The target was a DUF1643 domain-containing protein.

Target sequence: MMLQPDDWLYETDINNKNRYVLGVKGQNPLICFGINPSTAAPEDLDNTVRSVERLTYNNGFDSWIMLNIYPQRATHAVNIHKRLNKKLHTQNMEAISRLMGQFEKVNLWAAWGTLISHRPYFSHCLADICQIAENHNHQWLSIGNLTKAGHPRHPLYLKATTKTQPFNMPEYLRNLVKQNA

Starting minibinder sequence: MPPALQNLVDGYESGKMSKAEVRRRIRRIKRVAEYDLAALESGGDDDDDDDTKQDKRIQRELIRQARRILRELA

Here is the predicted structure of the unmutated complex.
Amino acid sequence: MMLQPDDWLYETDINNKNRYVLGVKGQNPLICFGINPSTAAPEDLDNTVRSVERLTYNNGFDSWIMLNIYPQRATHAVNIHKRLNKKLHTQNMEAISRLMGQFEKVNLWAAWGTLISHRPYFSHCLADICQIAENHNHQWLSIGNLTKAGHPRHPLYLKATTKTQPFNMPEYLRNLVKQNA
Amino acid sequence: MPPALQNLVDGYESGKMSKAEVRRRIRRIKRVAEYDLAALESGGDDDDDDDTKQDKRIQRELIRQARRILRELA
Repeated sequence: MMLQPDDWLYETDINNKNRYVLGVKGQNPLICFGINPSTAAPEDLDNTVRSVERLTYNNGFDSWIMLNIYPQRATHAVNIHKRLNKKLHTQNMEAISRLMGQFEKVNLWAAWGTLISHRPYFSHCLADICQIAENHNHQWLSIGNLTKAGHPRHPLYLKATTKTQPFNMPEYLRNLVKQNA
Repeated sequence: MPPALQNLVDGYESGKMSKAEVRRRIRRIKRVAEYDLAALESGGDDDDDDDTKQDKRIQRELIRQARRILRELA
């Protein structure tokens, strides 16, 4: 049986070129961060978000929320804006802050893989996200072994039953910012 | 009892979620598990490594418990 529209969390701009939030409502969500959205929408998920959903349930969370470092829909990384669009970034930070404020504890899953290196501004966007998270009771998680370069894995490369583990975001971010400086 | 299903049952019993909401969410989790199990089974059982056997068992249990709960909440 399909979910009802009210079961979904879905926030886009009017032209559907940017997606800020996609998820399903529940009691104990796993909140996933990718780089940017592709095509997924309610009842029409892509392979990445289907992976997020099954990993979520297999790790004991009843619900999931897909967020992104940058909100621009693009299937191919070459088409992601070459320079940061400040208005889009501000809107993305507002959506992230509001969602983190809805829960007593937020479980944040880092899942962007190596694409974090594709644009130099992504590390600054991540730093802003981490600053927002510091205002809330939160933990950072990853699933699977880190990549060779130390990045948290993208969901498509994980077996469905791989378990969450603590992720040292402060150390990761310091190293990421140094590499991009 | 799979923790994702237990969380939804607890939400119903505490009054945070309606019966209809919980049933829809449990049906969704069951469908996702059914898709995953079908994909795992498309390769047959004979060549399964231990991880694949465990994955199938996890999905079968999730489906079994979801069916039971849905009957109880009918």

None of these binders was made or tested, and all structures and binding effects are computed predictions.

## Step 1: R24W

From what the model said, R24W likely diminished binding greatly. Arg24, in the binder's second helix, had lain against target Gln4 and formed a salt bridge with target Asp7. Tryptophan touched target Asp6 and Val24 instead, but had no charge to offer. Binder Arg28 also lost its contact with target Leu3 and its salt bridge to Glu43, and binder Asp55 lost its hydrogen bond to target Thr161. The starting design remained the parent sequence.

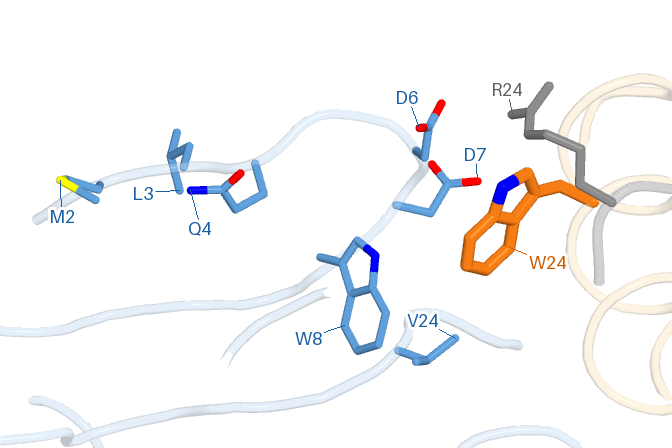
R24W near target Gln4, Asp6, Asp7 and Val24, with the old side chain in gray, the new one in orange and target residues in blue. Only one of the repeated predictions is pictured each time, with dashes for its possible hydrogen bonds; the discussion ignores those that don't recur across predictions.

## Step 2: Q54L

After Q54L, the binder was predicted to hold the target about as tightly as the parent sequence did. Gln54, in the binder's third helix, had no lasting target contact. Leucine reached target Thr161, while binder Asp55 lost its hydrogen bond to that residue, so gain and loss may have cancelled. The replacement was not kept.

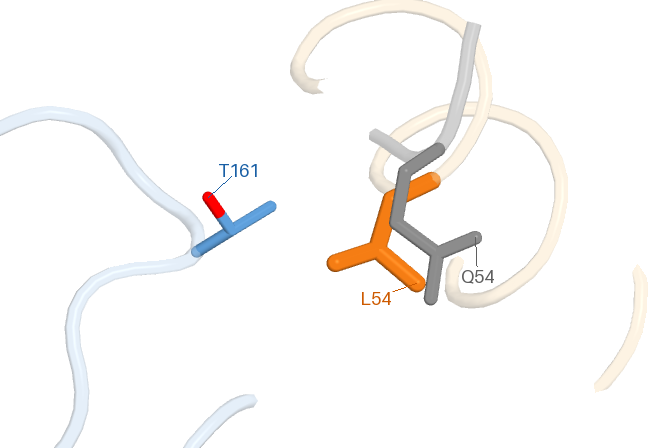
Q54L beside target Thr161.

## Step 3: R24I, R28M and D36F

According to the prediction, the variant with R24I, R28M and D36F bound far worse than the parent sequence. All three original residues had formed salt bridges from the second helix: Arg24 with target Asp7, Arg28 with target Glu43 and Glu53, and Asp36 with target Arg54. With hydrophobic side chains in their place, the binder could not be positioned reliably and was discarded. Lost charge pairing was a plausible cause, though no single replacement could be blamed.

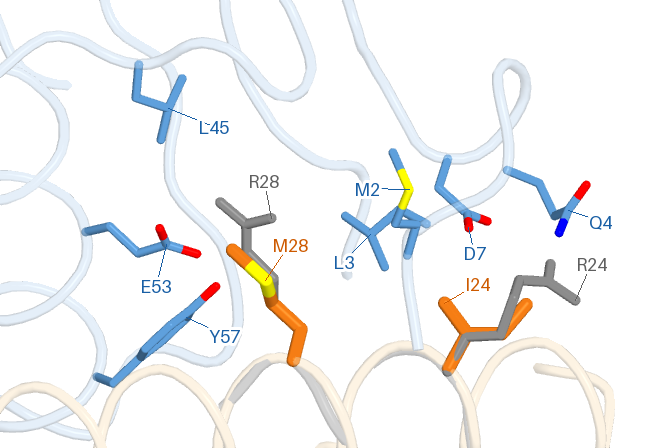
R28M and R24I, laid onto the earlier design's pose, near target Leu3, Gln4, Asp7 and Glu53.

## Step 4: R25A

The computed verdict on R25A was that it destabilized binding. From the second helix, Arg25 had rested on target Val24 and made hydrogen bonds to target Tyr57 and the backbone of target Lys25 and Asp62. Alanine, lacking both the reach and the donor groups, kept none of these. Binder Arg28 also lost its salt bridge to target Glu43. New contacts from binder Ala4 to target Asp62 and from Arg28 to target Val24 evidently did not compensate, and Arg25 stayed.

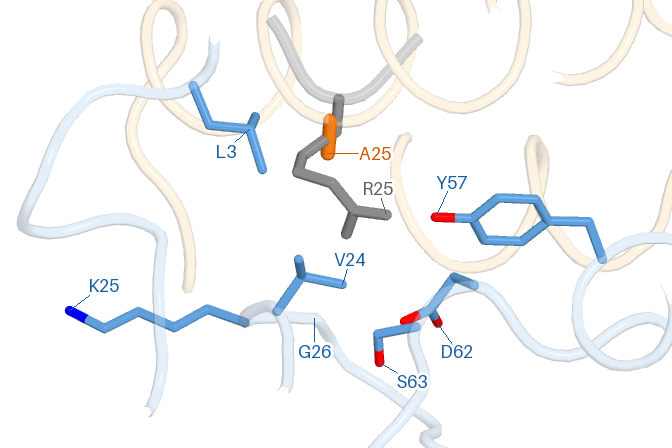
R25A among target Val24, Lys25, Tyr57 and Asp62.

## Step 5: D55N

The model indicated that D55N likely weakened binding severely. Asp55, in the third helix, had been hydrogen-bonded to target Thr161, whereas asparagine only leaned against it. The binder shifted, and its Arg25 lost contact with target Val24, along with hydrogen bonds to target Tyr57 and the Asp62 backbone. Since the two side chains are nearly the same size, the charged carboxylate probably helped to seat the whole binder. Asp55 was retained.

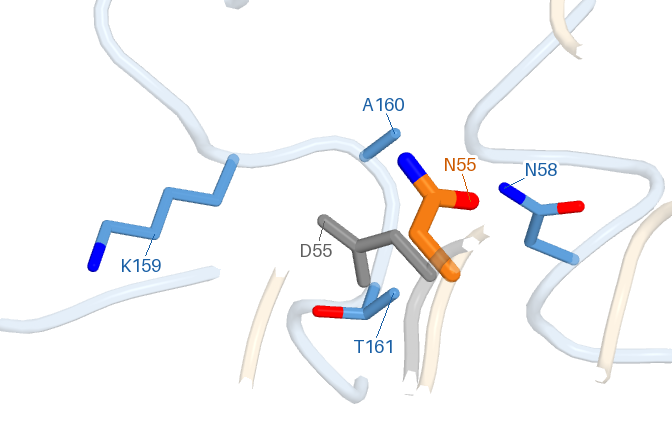
D55N with target Asn58, Lys159, Ala160 and Thr161.

## Step 6: D36T

After D36T, the binder was expected to hold the target more tightly than the parent sequence did. Threonine gave up the aspartate's salt bridge to target Arg54 but stayed in contact with that residue, and further along the second helix Arg28 gained packing against target Glu53. An exposed salt bridge can contribute little once the cost of displacing water is paid, which may explain why this one was dispensable. The variant became the parent sequence.

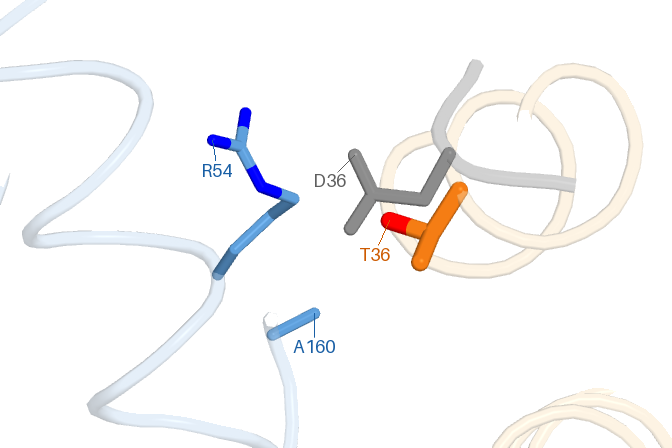
D36T beside target Arg54 and Ala160.

## Step 7: L8F, V32L and L62V

The variant combining L8F, V32L and L62V was predicted to bind much worse than the parent sequence. In the first helix, Phe8 touched target Asp62 as leucine had. In the second, Leu32 kept valine's contacts with target Glu53 and Tyr57 but lost Arg54, and in the third, Val62 lost a marginal contact with target Asn58. Binder Ala4 also came away from target Gly60, breaking a hydrogen bond between the backbones. Added bulk may have prevented a close fit, but the effects could not be separated. None was kept.

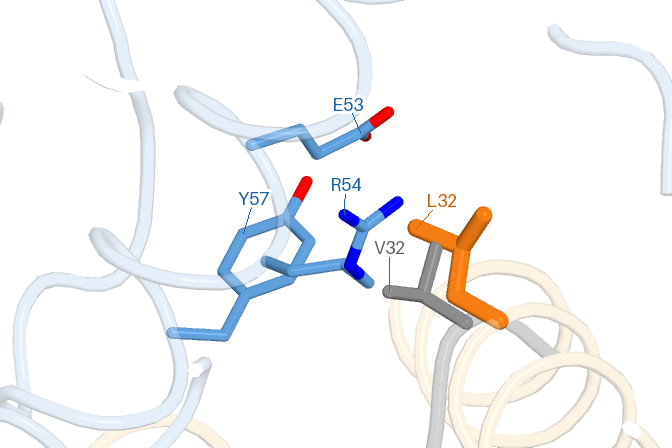
V32L with target Glu53, Arg54 and Tyr57.

## Step 8: R28I, Q59K and L62P

Together, R28I, Q59K and L62P were computed to be strongly destabilizing for binding. Binder Arg28 had lain against target Leu3 and Trp8 while pairing with Glu43 and Glu53, binder Gln59 had hydrogen-bonded to target Asn58, and binder Leu62 had grazed the same asparagine. No dependable bound arrangement emerged for the variant, which was dropped. The lost polar contacts, distortion of the third helix by proline, or both could have been responsible.

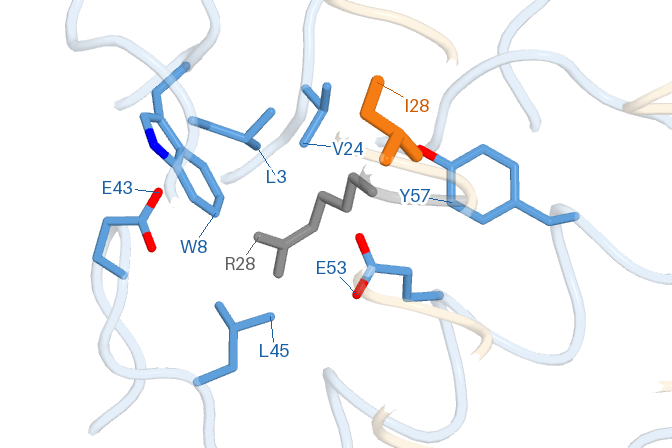
R28I among target Leu3, Trp8, Glu43 and Glu53.

## Step 9: V9L, R25A and T36F

By the model's account, V9L, R25A and T36F together likely reduced binding sharply. Binder position 9, in the first helix, made no persistent target contact before or after. Ala25 again gave up the arginine's hydrogen bonds, while Phe36 kept contact with target Arg54 and added Ala160. Among other rearrangements, binder Asn7 lost its hydrogen bond to target Asp62. R25A had been unfavorable alone and probably contributed, though it need not explain the whole loss. The parent sequence stood.

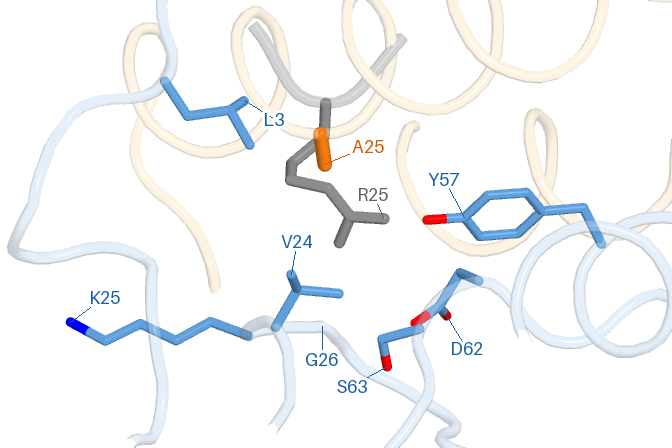
R25A near target Val24, Lys25, Tyr57 and Asp62.

## Step 10: R27K

With R27K, the modelled grip on the target was about as tight as that of the parent sequence. At this second-helix position, both arginine and lysine lay against target Met1, suggesting that either long side chain could supply the contact. The replacement was not carried forward.

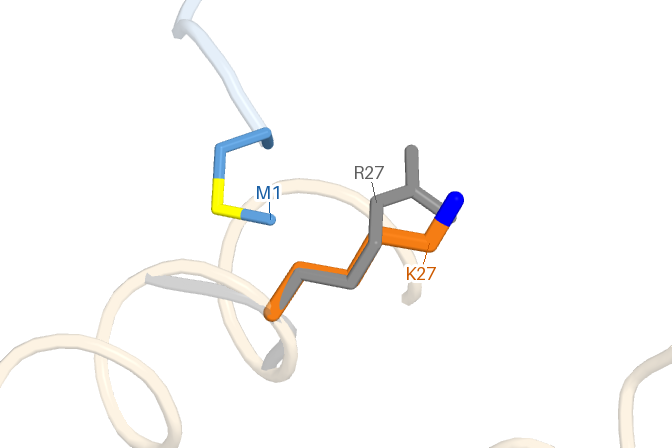
R27K beside target Met1.

## Step 11: E34Q

According to the prediction, the E34Q variant bound much as the parent sequence did. Neither side chain engaged the target steadily from this second-helix position. Elsewhere, binder Asn7 gained a hydrogen bond to the backbone of target Gly60 and binder Asp49 a salt bridge to target Lys159, while binder Arg28 lost its packing against target Glu53. These changes brought no clear net benefit, and Glu34 stayed.

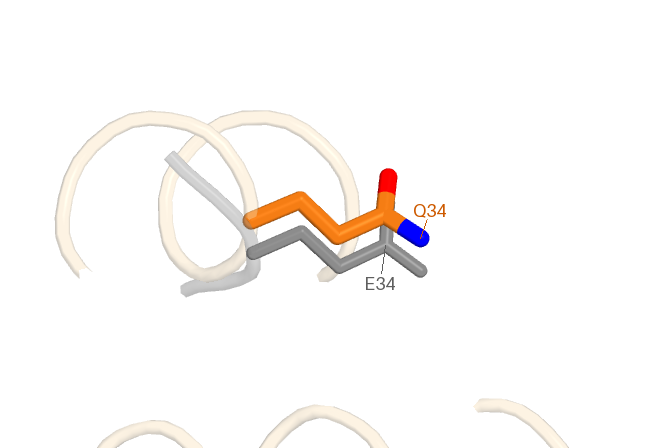
E34Q, with no target residue close enough to be drawn.

## Step 12: N7S, E21Q and A39E

For N7S, E21Q and A39E together, the predicted verdict was stabilization of binding. Ser7, in the first helix, preserved asparagine's contact and hydrogen bond with target Asp62. In the second helix, Glu21 had placed a negative charge near target Asp7, which neutral Gln21 merely brushed. Glu39 just reached target Arg54, where alanine had made no regular contact. Less repulsion and a weak new attraction were both plausible, but no replacement was tried alone. All three entered the parent sequence.

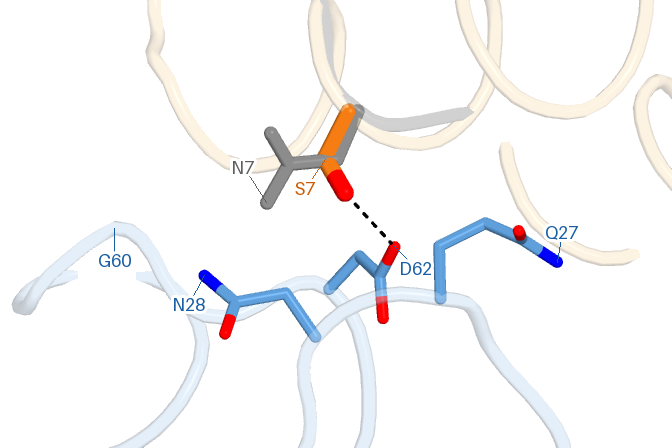
N7S with target Gln27, Asn28, Gly60 and Asp62.

## Step 13: R24M

The model suggested that R24M likely diminished binding by a wide margin. Binder Arg24 had touched target Leu3 and Gln4 and paired with Asp7. Methionine lay against target Pro5 and Asp7 without a salt bridge, and binder Arg28 lost target Leu3 and Glu43, just as it had with R24W. That two differently shaped neutral residues had such similar effects pointed to a need for positive charge here. Arg24 was kept.

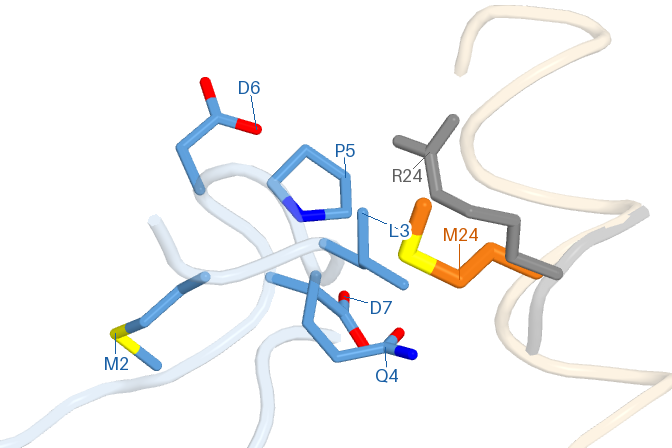
R24M near target Leu3, Gln4, Pro5 and Asp7.

## Step 14: A4K

After A4K, the binder was predicted to hold the target more loosely than the parent sequence did. Ala4, in the first helix, had sat against target Gly60, their backbones hydrogen-bonded. Lysine lost that bond but spread across target Tyr57, Gly60, Phe61 and Asp62, bonding to the Tyr57 backbone. Binder Gln21 and Arg24 gained polar contacts with target Asp6, whereas binder Pro3, Ser7 and Arg28 lost packing against target Gly60, Asp62 and Leu3, respectively. The close approach allowed by alanine seemed worth more than the added contacts, and Ala4 stayed.

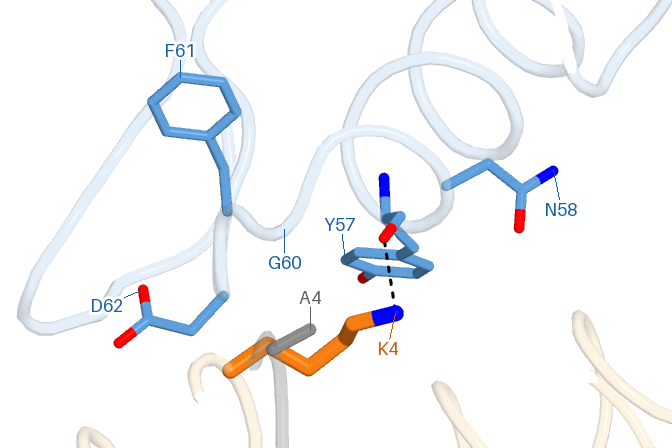
A4K with target Tyr57, Gly60, Phe61 and Asp62.

## Step 15: D51E

In the prediction, the D51E variant bound about as well as the parent sequence. Glutamate preserved the salt bridge from the third helix to target Lys159 and added some packing against it. The lysine's flexibility probably accommodated either length of acid. The replacement was not adopted.

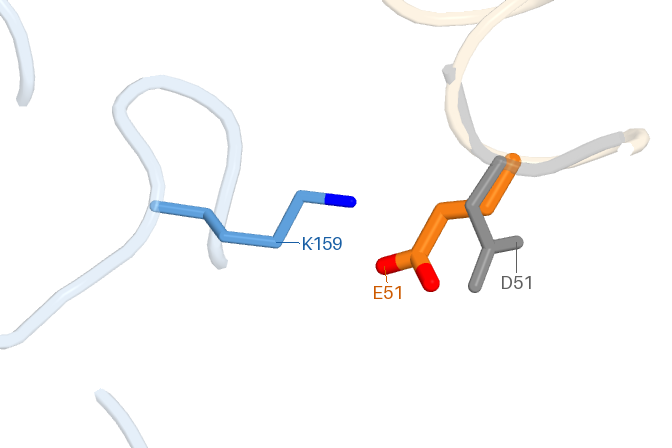
D51E beside target Lys159.

## Step 16: R27K

Tried again in the newer parent sequence, R27K was computed to be essentially neutral for binding. Lysine once more reproduced arginine's contact with target Met1, and Arg27 remained.

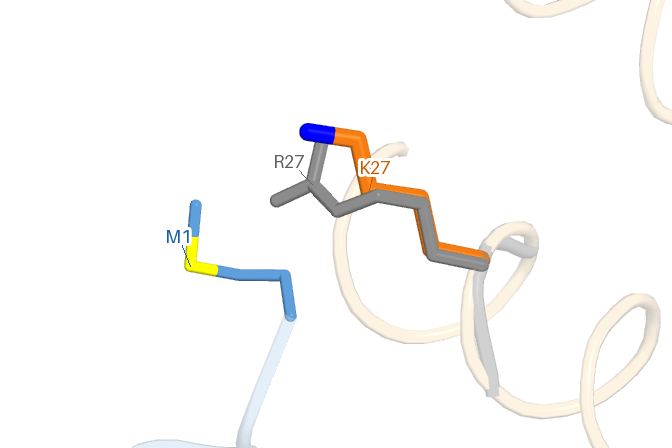
R27K next to target Met1.

## Step 17: G11T, R27M and V32D

From what the model said, G11T, R27M and V32D together likely impaired binding greatly. Gly11, in the binder's first helix, had only skirted target Gln27, binder Arg27 had touched target Met1, and binder Val32 had nestled against target Glu53, Arg54 and Tyr57. The variant could not be placed with confidence and was set aside. An aspartate pressed against an aromatic ring and a glutamate was a reasonable suspect, although its effect was not isolated.

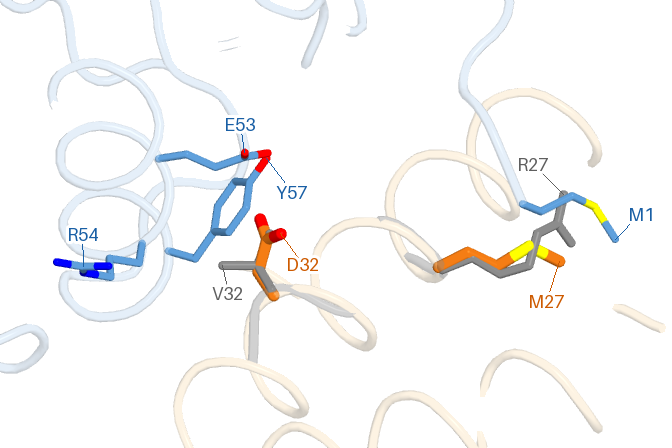
V32D and R27M, laid onto the earlier design's pose, near target Met1, Glu53, Arg54 and Tyr57.

## The resulting design

The best design carried D36T, N7S, E21Q and A39E. It was predicted to bind far better than the starting design, with a confidently modelled interface.

Final sequence: MPPALQSLVDGYESGKMSKAQVRRRIRRIKRVAEYTLAELESGGDDDDDDDTKQDKRIQRELIRQARRILRELA

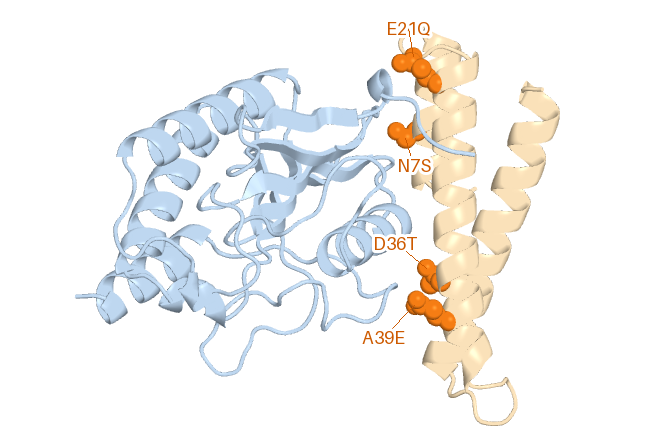
The whole final complex, with the target in pale blue, the binder in pale orange and side chains that differ from the start as orange spheres.

## What the target wanted from a binder

The predictions favored an arginine-rich second helix: Arg24 paired with target Asp7, Arg25 hydrogen-bonded to the target's backbone and Tyr57, and Arg28 paired with target Glu43 and Glu53. Beside them, the binder's nonpolar Ile29 and Val32 covered Tyr57. Single replacements supported the roles of Arg24 and Arg25, whereas Arg28 and Val32 were changed only in combinations and Ile29 was never varied.

On the flanks, the predictions favored a small residue at binder position 4 against target Gly60, and aspartate at position 55, which in the final design engaged both target Thr161 and Lys159. Either acid served at binder position 51, arginine or lysine served at 27, and threonine was preferred to aspartate at 36. Ser7, Gln21 and Glu39 were supported only as a set.

The changes to avoid, by these predictions, were removing the central arginines, neutralizing binder Asp55 and putting a long side chain such as lysine at position 4. Less certainly, they included added bulk or negative charge at binder position 32 and proline within the third helix.